Scientist: The target is a bacterial DUF4375 domain-containing protein: MQLIEIEPYFWELYEDSENIYLNVCINMSAVSWAKTICLDKQTIQQYQTQGKGFIDDLAKRIESSQFRKDYERFYSFPDASAEQKEGMLLAFNEYRAKQNLSHLT

The starting nanobody is: DVQLVESGGGLVQPGGSLRLSCAASGFTFSESAMGWFRQAPGKEREFIGAIWSRTGLTYYADSEQGRFTISRDNSKNTLYLQMNSLRPEDTAVYYCAKLPPGSGLLTTEANYDYWGQGTLVTVSS

Modelled complex:
């Protein structure tokens, strides 16, 4: 599992040997959680043509769908497994460790 | 030190095929997306296509129309470009390039941090 793009405090893209995943951070007062999904090929192609702004807009719509509880009306991206989410956490922590080392130099 | 070395260029007839290689060293190859670019005489360098680091998913410029195939062998630290149905307008210097970890946009030339020296492909009768 490898981090491939990040919008700090909002979303991350991850890659493993099979899939590309989007993690959307949802913050609601004292509670936070994430919606973590497996992207399809068409969505990945749109990201390449439209840039980070495409993922920003998608992540905003996904976040809103969590508050409205209507994600399934609009999206069919499957949830990532618990094992895949654990791999993403390790990849994110590795990324942060590298960022801290670069700031020390 | 990061080093990318292209090979496999040469003279080929129209309609022919050619396979380019890019030997990579000095970085963890399996962690970087890789791209192919070309520069024809008197033109700006243009994006051909790229390949993700782990999935092996590819993205191609619209202009390629399915004639080119990008692959990678992470065990050999090598990137490949298979070119088929070659045309005189494919004559160019072909470059491989490395995208740093944490960059996900494959089409943006400015995001690529290291470049090979290039290999010349000439398509002529």

All structures and effects here are computed predictions, unconfirmed by experiment.

What do Pro101Leu and Leu105Phe do in the binder's CDR3?

Colleague: They are expected to hurt. In the parent, Pro101 only grazes target Gln2, while Leu105 rests against target Tyr47 and Gly51. A rigid ring may fit that spot poorly, but the mutant has no reliable placement to confirm it.

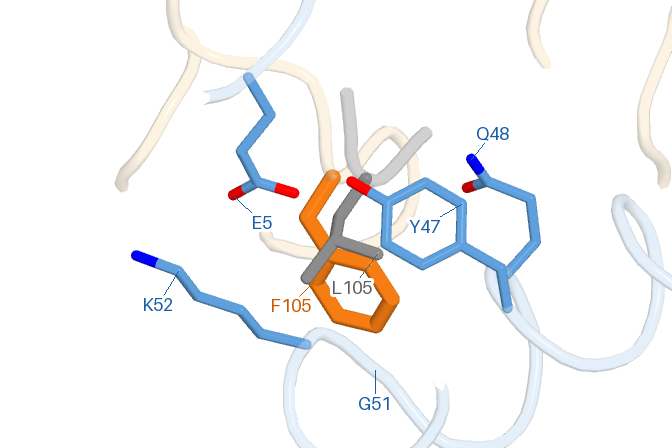
Leu105Phe, with the old side chain gray, the new one orange, and target residues including Tyr47 and Gly51 blue. Each close-up shows one of several predicted models, with close polar atoms joined by dashes; the discussion ignores those that don't recur across predictions.

Scientist: And Trp52Tyr with Ser53Asn, in CDR2?

Colleague: This pair is expected to help, and becomes the parent. Tyr52 keeps the ring's packing against target Ile4, Glu15 and Ile20, adding a hydrogen bond to target Gln48. Asn53 trades serine's bonds with target Glu15 for one with Gln2, and binder Leu57 now meets target Lys41. Tyrosine's hydroxyl may suit this partly polar patch, though either replacement could be responsible.

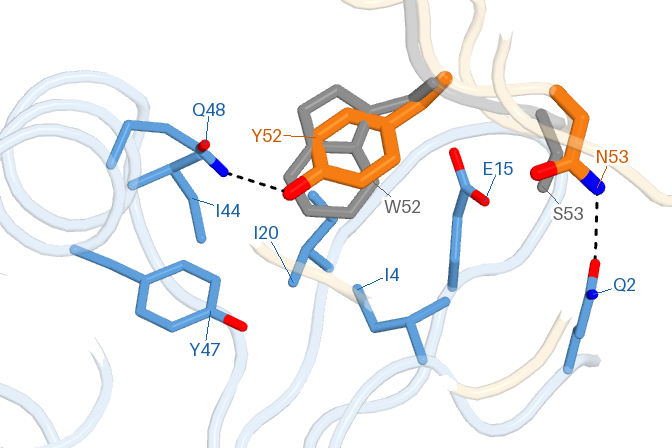
Trp52Tyr and Ser53Asn beside target Gln2, Ile4, Glu15, Ile20 and Gln48.

Scientist: What about Glu31Gly in CDR1 with Gly102Thr in CDR3?

Colleague: They are expected to hurt badly. Binder Glu31 has a backbone hydrogen bond with target Gln2, and Gly102 brushes target Leu3, Ile4 and Glu5. Glycine might loosen CDR1, or threonine's branch might crowd CDR3; the mutant's position is too uncertain to tell.

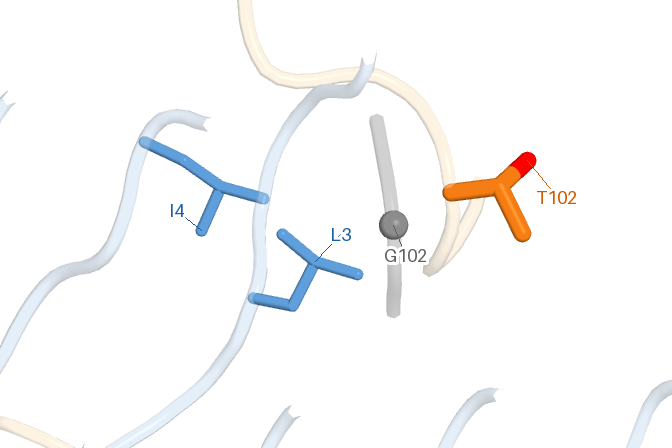
Gly102Thr near target Leu3 and Ile4.

Scientist: Arg54His in CDR2 with Ser103Tyr in CDR3?

Colleague: That is expected to hurt a great deal, leaving no dependable pose. Binder Arg54 lies against target Gln2, Glu15 and Asp16, hydrogen-bonding to the first two. Ser103 pairs backbone to backbone with target Ile4. Rings may be awkward at either position.

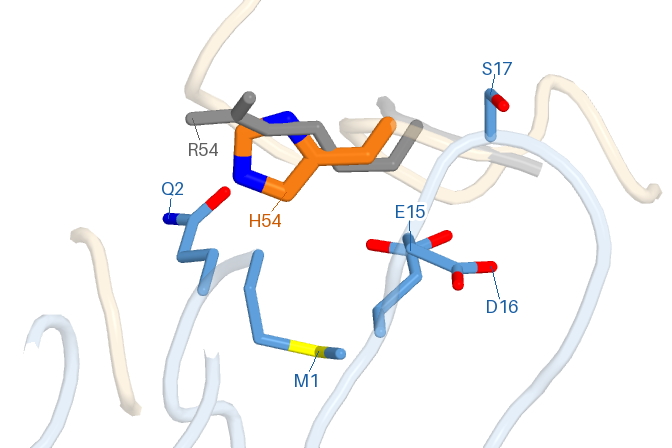
Arg54His laid onto the parent's pose, near target Gln2, Glu15 and Asp16.

Scientist: Suppose Arg54His comes with Pro101Leu instead?

Colleague: Again it is expected to hurt severely, with no trustworthy placement. Histidine may not reproduce arginine's packing, and losing proline could relax CDR3. Both replacements recur in poorer mutants, but neither appears alone.

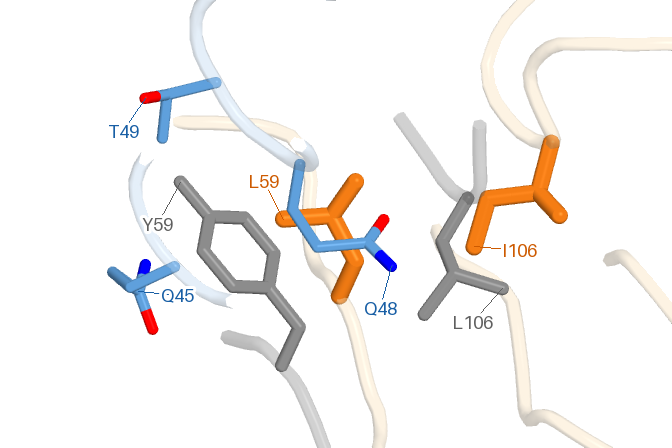
Tyr59Leu and Leu106Ile near target Gln45, Gln48 and Thr49.

Scientist: Correction on order aside, how do Tyr59Leu and Leu106Ile fare?

Colleague: They are expected to hurt greatly. Binder Tyr59 in CDR2 and Leu106 in CDR3 both press against target Gln48, with Leu106 adding a backbone hydrogen bond. Removing the ring and moving the branch may spoil that fit, though the new contacts are unresolved.

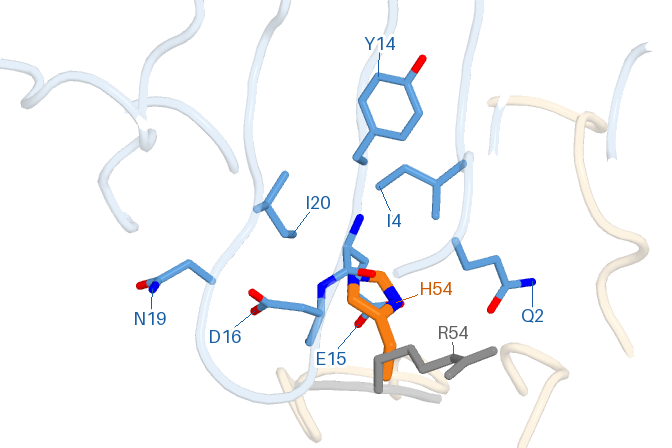
Arg54His from the Pro101Leu mutant, laid onto the parent's pose near target Gln2, Glu15 and Asp16.

Scientist: What happens with Thr55Gln and Leu105Arg?

Colleague: This mutant is expected to hurt binding markedly, and cannot be placed reliably. In CDR2, Thr55 hydrogen-bonds to target Glu15, touches Asn19 and pairs with the Asp16 backbone. Glutamine may be too long there, while arginine brings charge to leucine's place against target Tyr47.

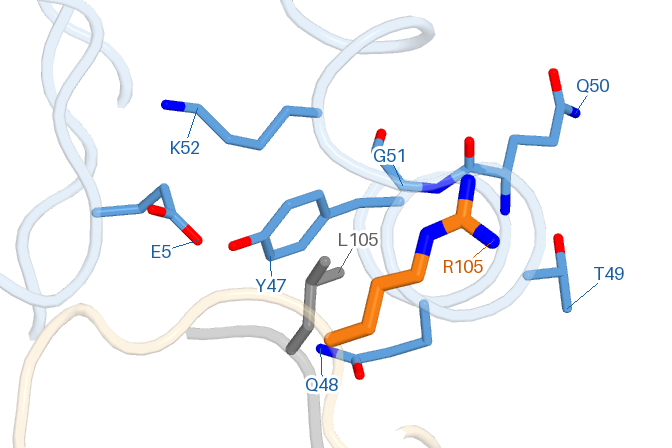
Leu105Arg overlaid on the parent's pose, near target Tyr47 and Gly51.

Scientist: Arg54Gln with Tyr59Leu?

Colleague: Together they are expected to hurt considerably. Glutamine offers less hydrocarbon than arginine for packing along target Glu15 and Asp16, and leucine removes the ring beside target Gln48. Without a credible pose, either explanation is tentative.

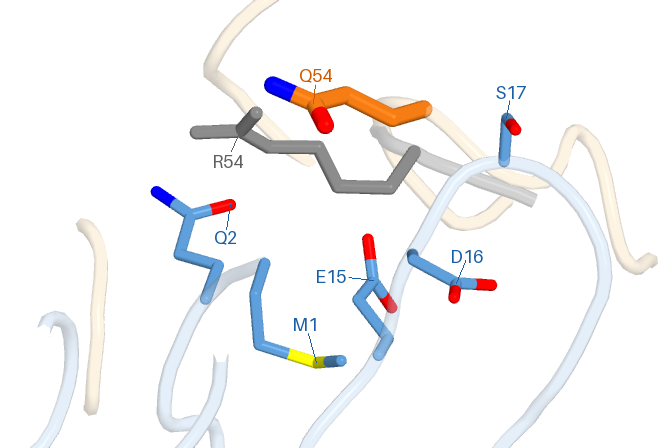
Arg54Gln beside target Gln2, Glu15 and Asp16.

Scientist: How about Tyr52Arg and Leu106Ile?

Colleague: Those are expected to hurt sharply, leaving the arrangement uncertain. Charged arginine is plausibly a poor substitute for a ring against target Ile4 and Ile20, although isoleucine could also disturb the contact with target Gln48.

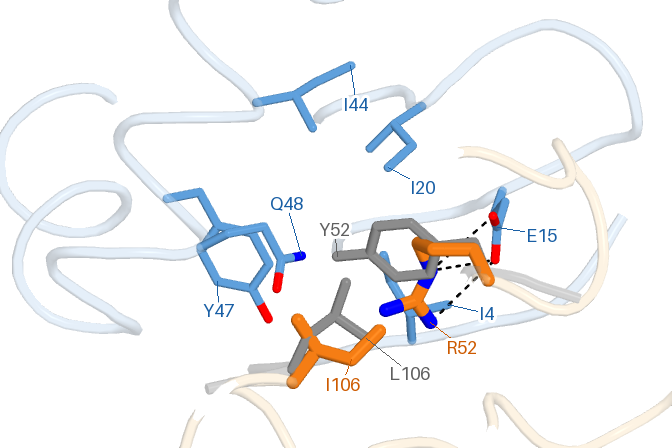
Tyr52Arg and Leu106Ile near target Ile4, Ile20 and Gln48.

Scientist: And Asn53Gln with Thr55Asn?

Colleague: Though conservative, they are expected to hurt substantially. A longer amide at 53 may miss target Gln2, and Asn55 lacks the hydroxyl that probably bonds to target Glu15. No clear pose emerges.

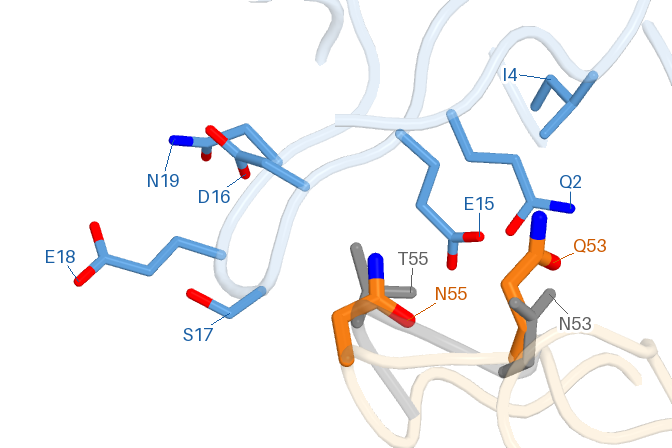
Asn53Gln and Thr55Asn laid onto the parent's pose, near target Gln2, Glu15 and Asn19.

Scientist: Leu57Tyr with Ser103Gly?

Colleague: The pair is expected to hurt heavily, and its contacts are unclear. Tyrosine may be bulky where CDR2's Leu57 meets target Lys41. Glycine could keep the backbone bond to target Ile4, but its flexibility may weaken that pairing.

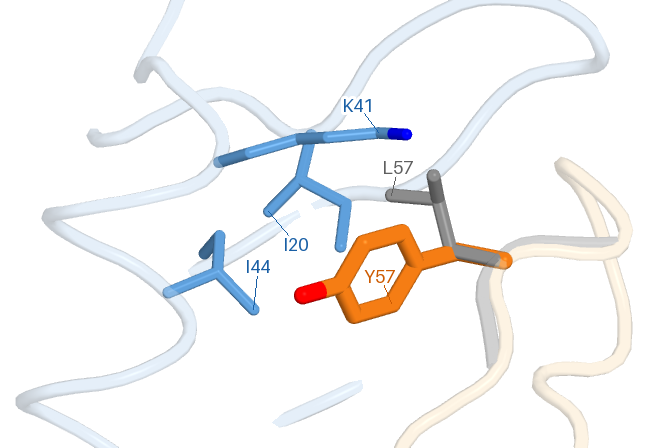
Leu57Tyr overlaid on the parent's pose, near target Ile20, Lys41 and Ile44.

Scientist: What of Asn53His and Thr55Tyr?

Colleague: They are expected to hurt badly too. Two rings replace compact side chains that bond to target Gln2 and Glu15. No reliable structure results, but the pattern suggests little room in this turn.

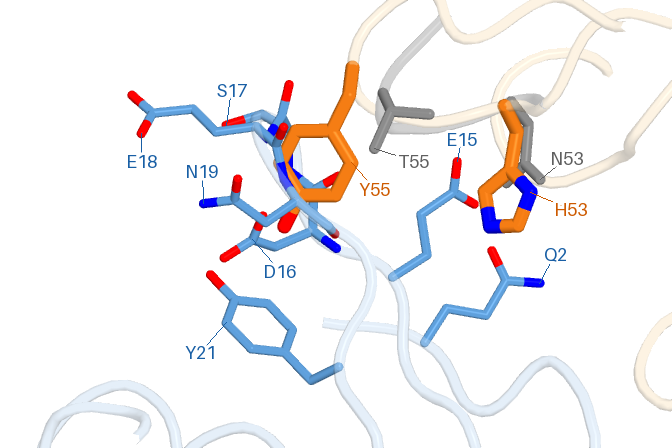
Asn53His and Thr55Tyr laid onto the parent's pose, near target Gln2, Glu15 and Asn19.

Scientist: Arg54Asn with Thr107Asn?

Colleague: That is expected to hurt greatly, with no settled placement. Short, polar Asn54 may lose arginine's packing, while Asn107 could forfeit the bond from CDR3's Thr107 to the backbone of target Gln48.

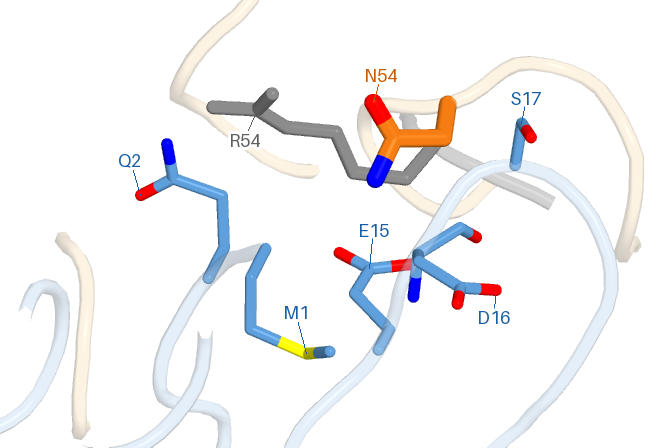
Arg54Asn beside target Gln2, Glu15 and Asp16.

Scientist: How do Asn53Ser and Arg54Ile compare with the parent?

Colleague: They are expected to hurt. Ser53 regains its bonds to target Glu15, and Ile54 extends the packing to target Met1 and Ser17. However, both positions lose their hydrogen bonds to target Gln2. Binder Pro101 gains contact with that residue, but Thr55, Leu57 and Gly104 lose contacts with target Asn19, Lys41 and Gln48 respectively. The losses may outweigh the gains.

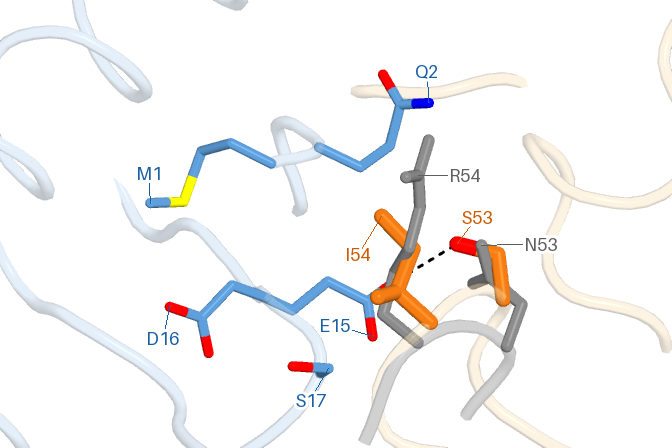
Asn53Ser and Arg54Ile near target Met1, Gln2, Glu15 and Ser17.

Scientist: And Asn53Gly with Arg54Leu?

Colleague: These are expected to help, giving a new parent. Leu54 keeps arginine's packing and reaches target Met1, while Gly53 makes a backbone bond with target Glu15. Both positions give up bonds to target Gln2; Thr55 also loses its packing against target Glu15, and Gly104 its bond to target Gln48. Positive charge at 54 thus seems dispensable. Leucine's shape may fit better, or glycine may let the turn adjust.

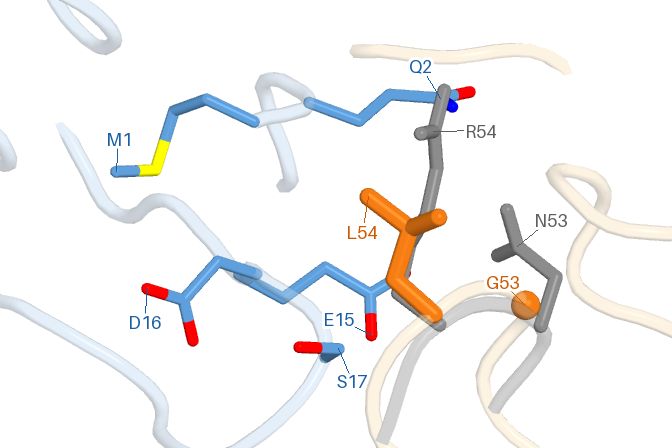
Asn53Gly and Arg54Leu near target Met1, Gln2, Glu15 and Asp16.

Scientist: What about Thr55Ser with Gly102Leu?

Colleague: This mutant is expected to help and is carried forward. Ser55 retains the hydroxyl and the bonds to target Glu15 and Asp16, losing contact with Asn19. In the parent, Gly102 now makes backbone bonds with target Leu3 and Ile4; Leu102 exchanges them for packing against target Leu3 and Tyr95. Binder Gly104 and Leu105 gain backbone bonds with target Gln48 and Tyr47, while Gly53 loses its own. Added hydrophobic contact is a plausible cause, but neither replacement is isolated.

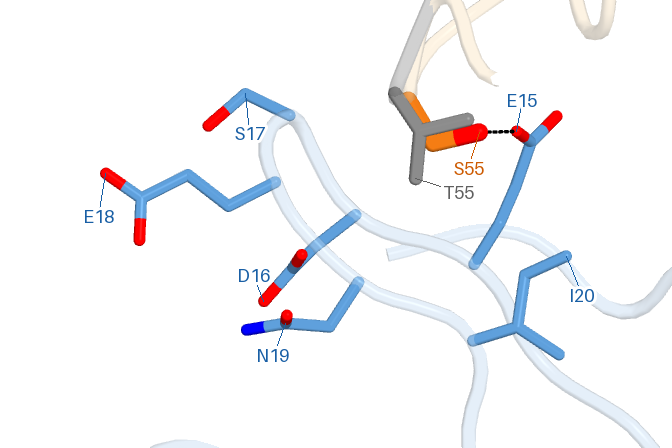
Thr55Ser beside target Glu15, Asp16 and Asn19.

Scientist: Which design is best overall?

Colleague: The one carrying Trp52Tyr, Ser53Gly, Arg54Leu, Thr55Ser and Gly102Leu, predicted to be far better than the start, with a confidently modelled interface: DVQLVESGGGLVQPGGSLRLSCAASGFTFSESAMGWFRQAPGKEREFIGAIYGLSGLTYYADSEQGRFTISRDNSKNTLYLQMNSLRPEDTAVYYCAKLPPLSGLLTTEANYDYWGQGTLVTVSS

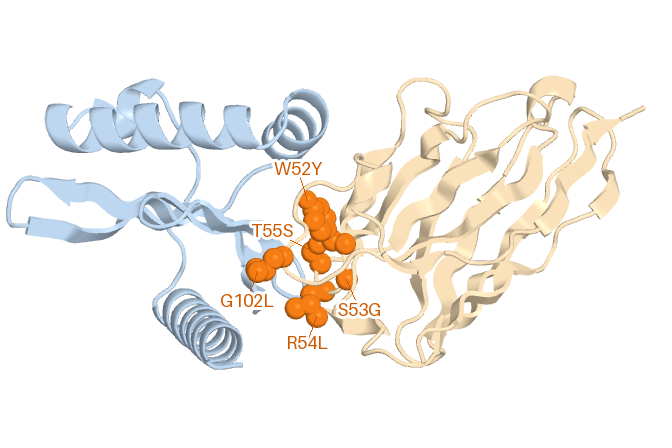
The final complex, with the target pale blue, the binder pale orange and side chains that differ from the start as orange spheres.

Scientist: So what does this target want?

Colleague: In CDR2, the predictions favor tyrosine at 52 against target Ile4, Ile20 and Gln48, a small residue at 53, leucine at 54 beside target Met1, and a small hydroxyl side chain at 55 for target Glu15. In CDR3, they favor leucine at 102 against target Leu3 and Tyr95, with Ser103 and Gly104 pairing with the backbone of target Ile4. Binder Tyr59, Leu105 and Leu106 cover the target helix around Gln48.

They disfavor mutants with larger side chains at 53 and 55, histidine or amides at 54, arginine at 52 or 105, or leucine at 59. Since all replacements come in pairs, each preference remains an inference.